Side-chain changes in a minibinder against organic hydroperoxide resistance protein

The target is organic hydroperoxide resistance protein, with the sequence: MLDVAAPPELGGKVTTATNPEQLFAAGYSACFNSALEFQLKKHKVEIEKSTVSATVMLVTDPTDNGVKLEVELEVKIEGLDEETAQKFVKLAHDYCPYSKGIKGNVNVSVELA

The starting minibinder has the sequence: SSNKMSNQVTLKAPSEEELDSIAEAAAEVIKATYRRILGDVEVESKKASFEEDEKTGKAKLTVKVKLKNGNEFIVIVKN

Computed backbone of the complex, before any changes:
């Protein structure tokens, strides 16, 4: 069993202000958005802006009673119709190194907002 | 009835100073990821917040980061 609530050192240093799950979610949201922008640029599609929400949930792993991660990605794309936005979200998910790296291991849902 | 021993994960409420550091760290990771793939970007704003339902123990840490190019990121960790 992993206890994610173990306190970081509070000496005012950067390490006391971070946790691995928050950094993972931050990296994933940026990776996904970068993959999305790459796919849009490749196909010469312009948008007004995008918002990527990455939720990392800490859940119990029933095989050892430890902790594992689940991920929900929610993408909002302004300036693009829903059907086209769905296609690009799929392209981004297929291209994103985070998505590829955890495929088959971490439960990830990806939805358009 | 359910046995909730499987949900032993807790998220400790950060201080205001810790929230600022959390927001900075998230923004730095986002900026670094962008720079490696899409070139340099600048952060317009960043803010972290924490909320907890004391009755259920469910807690959520949220960081919002907006880049000067208009894109936004919402980073959430919850138990």
């Amino acid at each position: 069993m992993l206890d994610v609530a173990a306190p970081p050192e509070l000496g005012g240093k950067v390490t006391t202000a971070t946790n691995p799950e928050q950094l993972f979610a931050a990296g994933y949201s940026a990776c996904f958005n970068s993959a999305l922008e790459f796919q849009l640029k490749k196909h010469k599609v312009e948008i007004e802006k995008s918002t990527v929400s990455a939720t990392v949930m800490l859940v119990t792993d029933p095989t050892d009673n430890g902790v594992k991660l689940e991920v929900e990605l929610e993408v909002k794309i302004e300036g693009l119709d829903e059907e086209t936005a769905q296609k690009f979200v799929k392209l981004a998910h297929d291209y994103c190194p985070y998505s590829k790296g955890i495929k088959g291991n971490v439960n990830v849902s990806v939805e358009l907002a | 009835s359910s046995n909730k021993m499987s949900n032993q994960v807790t998220l400790k409420a950060p201080s205001e100073e810790e929230l600022d550091s959390i927001a900075e760290a998230a923004a730095e990771v986002i900026k670094a990821t962008y720079r490696r793939i899409l070139g340099d970007v600048e952060v317009e704003s960043k803010k972290a917040s924490f909320e907890e339902d004391e009755k259920t123990g469910k807690a959520k840490l949220t960081v919002k980061v907006k880049l000067k190019n208009g894109n936004e990121f919402i980073v959430i960790v919850k138990n």

All structures, and all effects of sequence changes on binding, are computed rather than measured.

1. Swapping F to Y at position 73 and V to Y at position 75 is predicted to be strongly unfavorable for binding. In the starting design, these strand residues rest against a target helix, F73 on S29, A30 and N33, and V75 on Q22, A25 and A26. The variant has no reliable bound arrangement. Crowding is a plausible cause, since both side chains grow, but neither swap is tested alone.

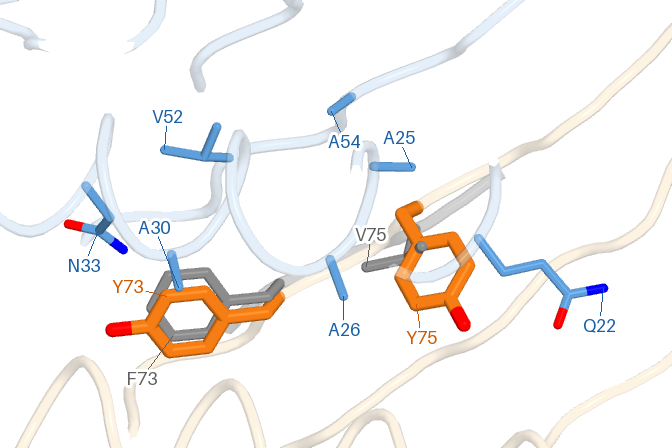
V to Y at 75 and F to Y at 73 near target A25, A26 and N33, with old side chains gray, new ones orange and target residues blue. The close-ups each come from a single predicted structure, whose polar contacts are dashed; some don't hold up in repeat predictions, and the text doesn't count them.

2. Introducing Q to F at position 8 and V to I at position 29 leaves predicted binding about the same. Loop residue Q8 has no stable contact, and phenylalanine only grazes target T60 and N65. In the binder's helix, the longer I29 keeps valine's contact with target A26 and also reaches L23, without evident benefit. The starting design remains the parent sequence.

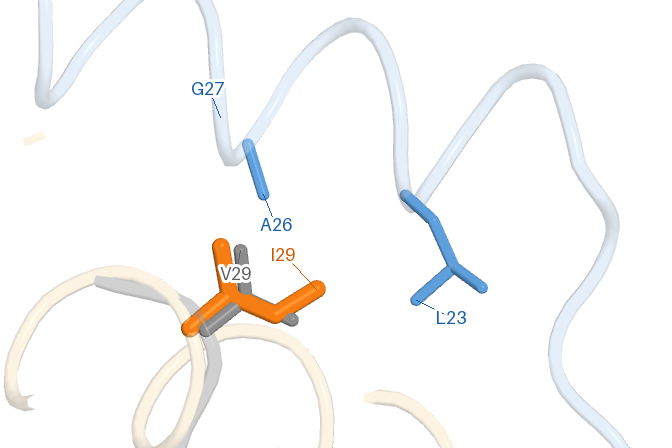
V to I at 29, with target L23, A26 and G27.

3. For this binder, T to P at position 33 together with K to R at position 78 is predicted to help binding. Helix residue 33 stays against target A30 and exchanges C31 for S34. Strand residue 78 keeps its packing on target T55 and M57 and its backbone hydrogen bonds to V56 and L58, while arginine adds a salt bridge to target E72. That charge pair is an attractive explanation, although the proline may also contribute. This variant becomes the parent sequence.

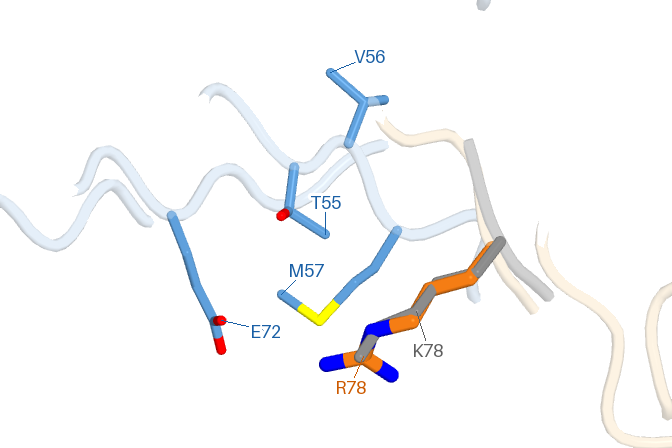
K to R at 78, with target T55, V56, M57 and E72.

4. The combination of V to L at position 77 and R to G at position 78 is unfavorable for predicted binding. Leucine still touches target E21 and L58, but trades Q22 for V56. Glycine preserves the backbone hydrogen bonds while giving up the packing on target T55 and M57 and the salt bridge. Losing the arginine side chain probably matters, and neither swap is kept.

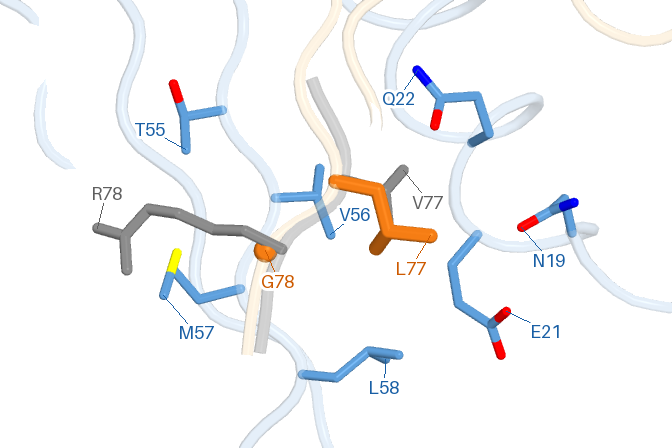
V to L at 77 and R to G at 78, with target E21, Q22 and T55 to L58.

5. Introducing L to M at position 38 and F to L at position 73 is expected to leave binding essentially intact. Methionine retains leucine's contacts with target S34 and E37 and extends to F38. L73 covers target S29 and N33, as phenylalanine does in the parent sequence, and adds A30. An aromatic ring therefore seems dispensable here, but the parent sequence stays as it is.

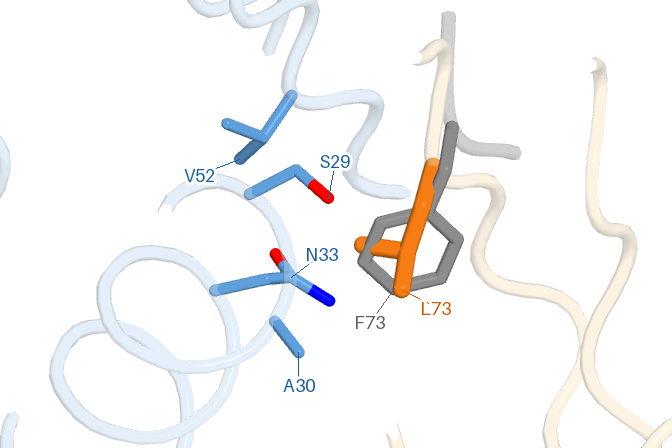
F to L at 73, with target S29, A30, N33 and V52.

6. Here, I to T at position 74 with V to M at position 75 greatly hinders predicted binding. Threonine keeps the backbone hydrogen bonds to target V52 and A54 and the contact with S53, but loses isoleucine's packing on T51. Methionine remains on target A25 and A26, and its backbone gains a hydrogen bond to Q22. The lost packing or the longer side chain at 75 could be responsible, and both swaps are dropped.

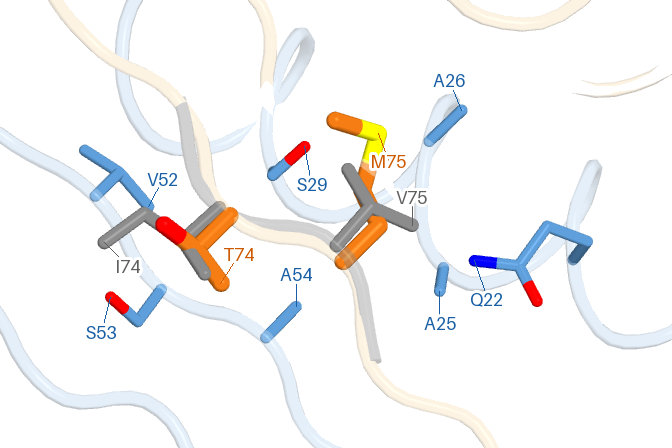
V to M at 75 and I to T at 74, with target Q22, A25, A26 and V52 to A54.

7. Swapping V to W at position 9 and G to W at position 70 has a strongly unfavorable predicted effect. In the parent sequence, loop residue V9 nestles against target L58, V59 and V67, and G70 only brushes K49. The variant cannot be placed on the target with confidence. Either tryptophan may be too bulky, and replacing glycine may also strain the binder's backbone.

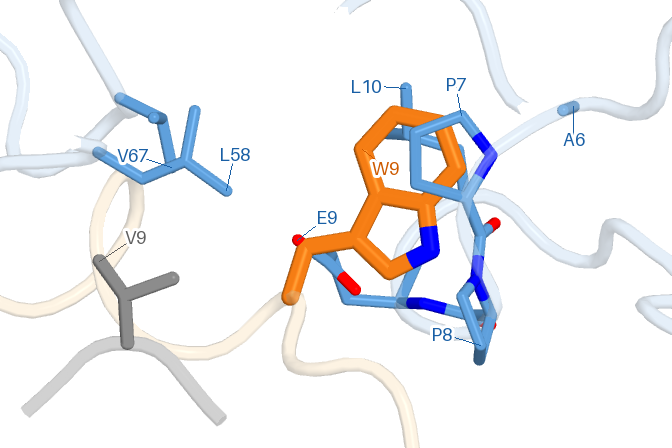
V to W at 9, laid onto the earlier design's pose, with target A6 to L10, L58 and V67.

8. Introducing I to V at position 74 and N to D at position 79 lowers predicted binding sharply. Valine, like threonine, keeps the backbone pairing and target S53 but loses T51, which suggests that reach matters as well as hydrophobicity. Terminal N79 only skims target L58, and aspartate makes no lasting contact. Binder N7 and V9 also lose contacts, so the cause is not isolated. The parent sequence is retained.

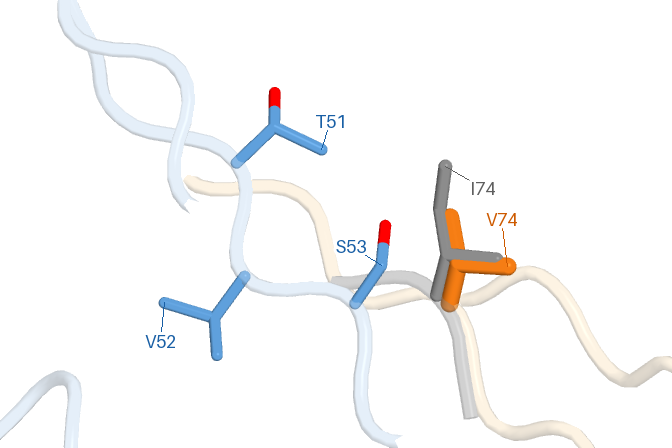
I to V at 74, with target T51, V52 and S53.

9. For this binder, E to Q at position 18 with I to T at position 76 is neutral in the prediction. Helix residue 18 gives up its hydrogen bond and packing with target T15 and lies against T16 instead. T76 reproduces isoleucine's backbone hydrogen bonds to target A54 and V56 and its packing on T55, which may explain why a smaller, polar residue is tolerated. Neither swap is carried forward.

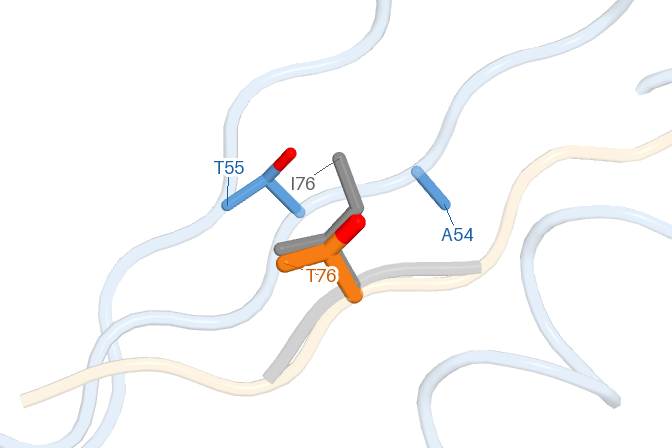
I to T at 76, with target A54 and T55.

10. The pairing of E to M at position 17 and V to I at position 29 is computed to be neutral for binding. Helix position 17 makes no persistent target contact with either side chain. I29 again adds target L23 to A26, and again the extra packing brings no clear gain. The parent sequence is unchanged.

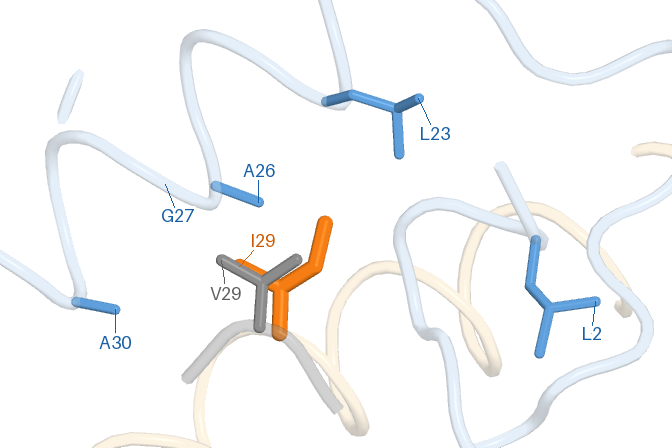
V to I at 29, with target L2, L23, A26, G27 and A30.

11. Introducing I to T at position 22 and F to E at position 73 is predicted to lower binding substantially. Helix residue I22 leans on target T18 and Q22, whereas threonine hardly reaches Q22. Glutamate contacts target S29, A30 and N33 and hydrogen-bonds to N33, but binder Y34 loses its bond to target E37. One hydrogen bond may not repay the cost of burying a charge, and the lost packing at 22 may add to the penalty. The variant is set aside.

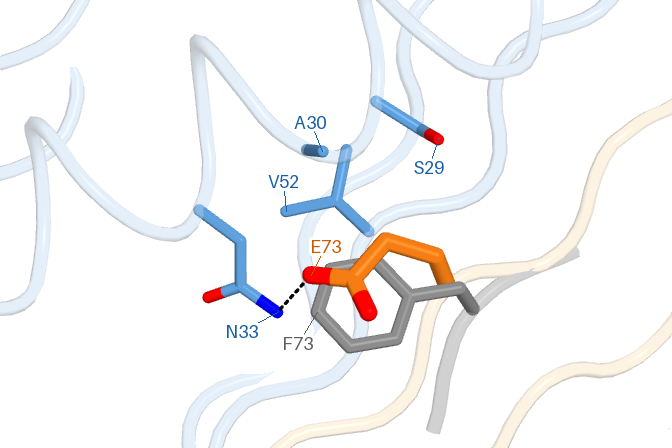
F to E at 73, with target S29, A30, N33 and V52.

12. In this binder, N to D at position 71 with I to T at position 74 severely hinders predicted binding. Strand residue N71 hydrogen-bonds to target E37 and to both the side chain and backbone of S50. Aspartate replaces these with a bond to N33 and brings a negative charge close to E37, which also loses its bond with binder Y34. T74 once more loses target T51. Both charge repulsion and reduced packing are plausible causes, and neither swap is adopted.

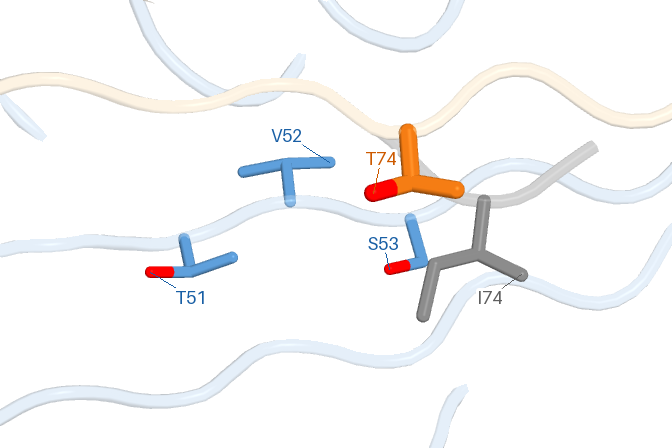
I to T at 74, with target T51, V52 and S53.

13. Swapping F to L at position 73 and V to P at position 75 is predicted to be favorable for binding. L73 adds target A30 to S29 and N33. Proline keeps valine's packing on target A25 and A26 and gains a backbone hydrogen bond to Q22, while binder I30 and P33 gain helix contacts. These additions also occur in unimproved variants, so they do not fully explain the result. Because L73 brings no gain in variant 5, the compact proline is the likelier contributor, though it is not isolated. This variant becomes the parent sequence.

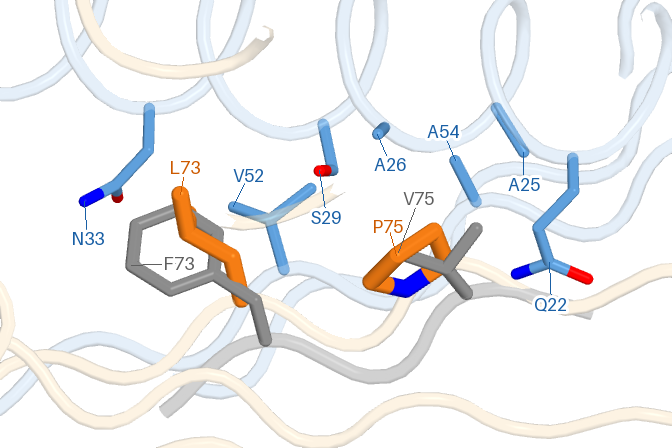
V to P at 75 and F to L at 73, with target Q22, A25, A26, S29 and N33.

14. Introducing E to K at position 72 and P to A at position 75 leaves predicted binding roughly intact. Lysine forfeits the salt bridge to target K49 but keeps the backbone bonds to S50 and V52 and the packing on T51. Alanine makes the same contacts as proline. Unless the swaps offset each other, this salt bridge is dispensable and small size at 75 matters more than the ring. The parent sequence stands.

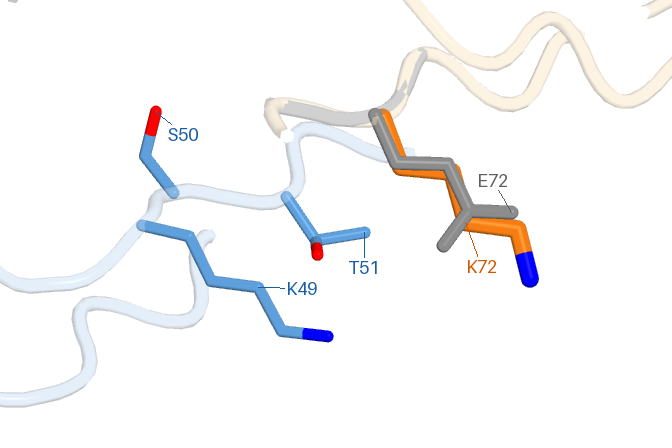
E to K at 72, with target K49, S50 and T51.

15. For this binder, Y to K at position 34 with N to E at position 71 is predicted to hinder binding greatly. Helix residue Y34 lies on target A30, S34 and E37 and hydrogen-bonds to N33 and E37, while N71 bonds to E37 and S50. No dependable complex emerges for the variant. The swaps probably dismantle this network, removing the ring and again placing an acid near target E37, so both are discarded.

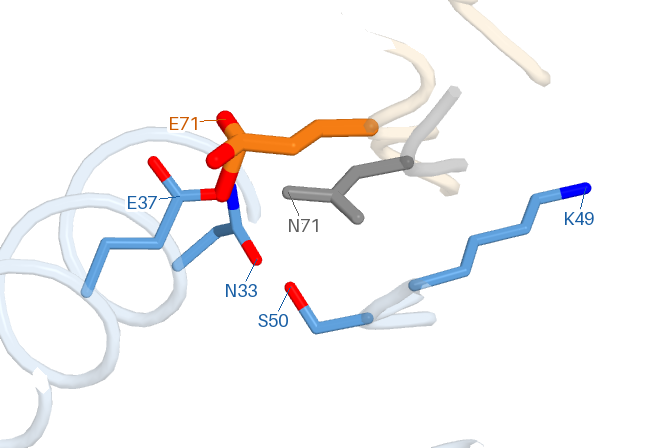
N to E at 71, with target N33, E37, K49 and S50.

16. The combination of L to D at position 73 and V to Q at position 77 is strongly unfavorable for predicted binding. In the parent sequence, L73 covers target S29, A30 and N33, and V77 sits against E21 and Q22. The variant's placement is too uncertain to assign contacts. As with glutamate at 73, burying a charge is a likely cost, although the polar glutamine may share responsibility. The parent sequence is kept.

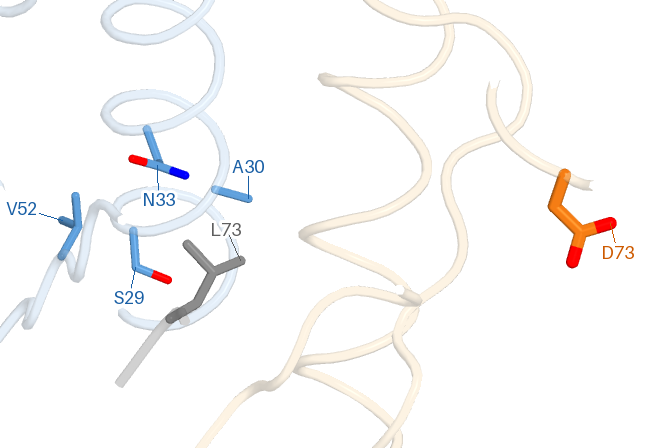
L to D at 73, laid onto the earlier design's pose, with target S29, A30, N33 and V52.

The best design overall is variant 13, which carries P33, L73, P75 and R78. It has a confidently modelled interface and is predicted to bind far better than the starting design.

Its sequence is: SSNKMSNQVTLKAPSEEELDSIAEAAAEVIKAPYRRILGDVEVESKKASFEEDEKTGKAKLTVKVKLKNGNELIPIVRN

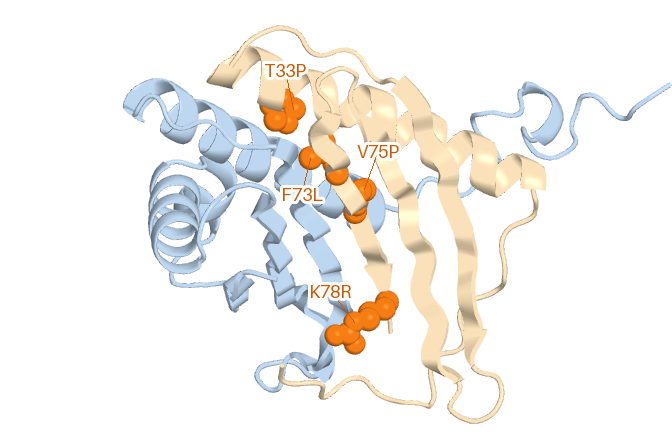
The whole final complex, with the target pale blue, the binder pale orange and side chains that differ from the start as orange spheres.

The predictions favor a binder strand whose backbone, at positions 72, 74, 76 and 78, pairs with the target strand running from S50 to V56. Along it, they favor isoleucine at 74, reaching target T51, and arginine at 78, reaching target E72, whereas 72 and 76 appear more permissive. Facing the target helix, they favor leucine or phenylalanine at 73 and a compact residue at 75, either proline or alanine, with valine retained at 77. The binder's helix contributes nonpolar packing through I22, I30, P33, I37 and L38, while Y34 and N71 supply uncharged hydrogen-bond partners for target E37.

Since every variant changes two positions, these preferences remain inferences. The predictions argue against acidic residues at 71 or 73, shorter side chains at 74, large ones at 75, and tryptophans introduced together at 9 and 70. Extra hydrophobic bulk at 8, 17 or 29 brings no predicted advantage.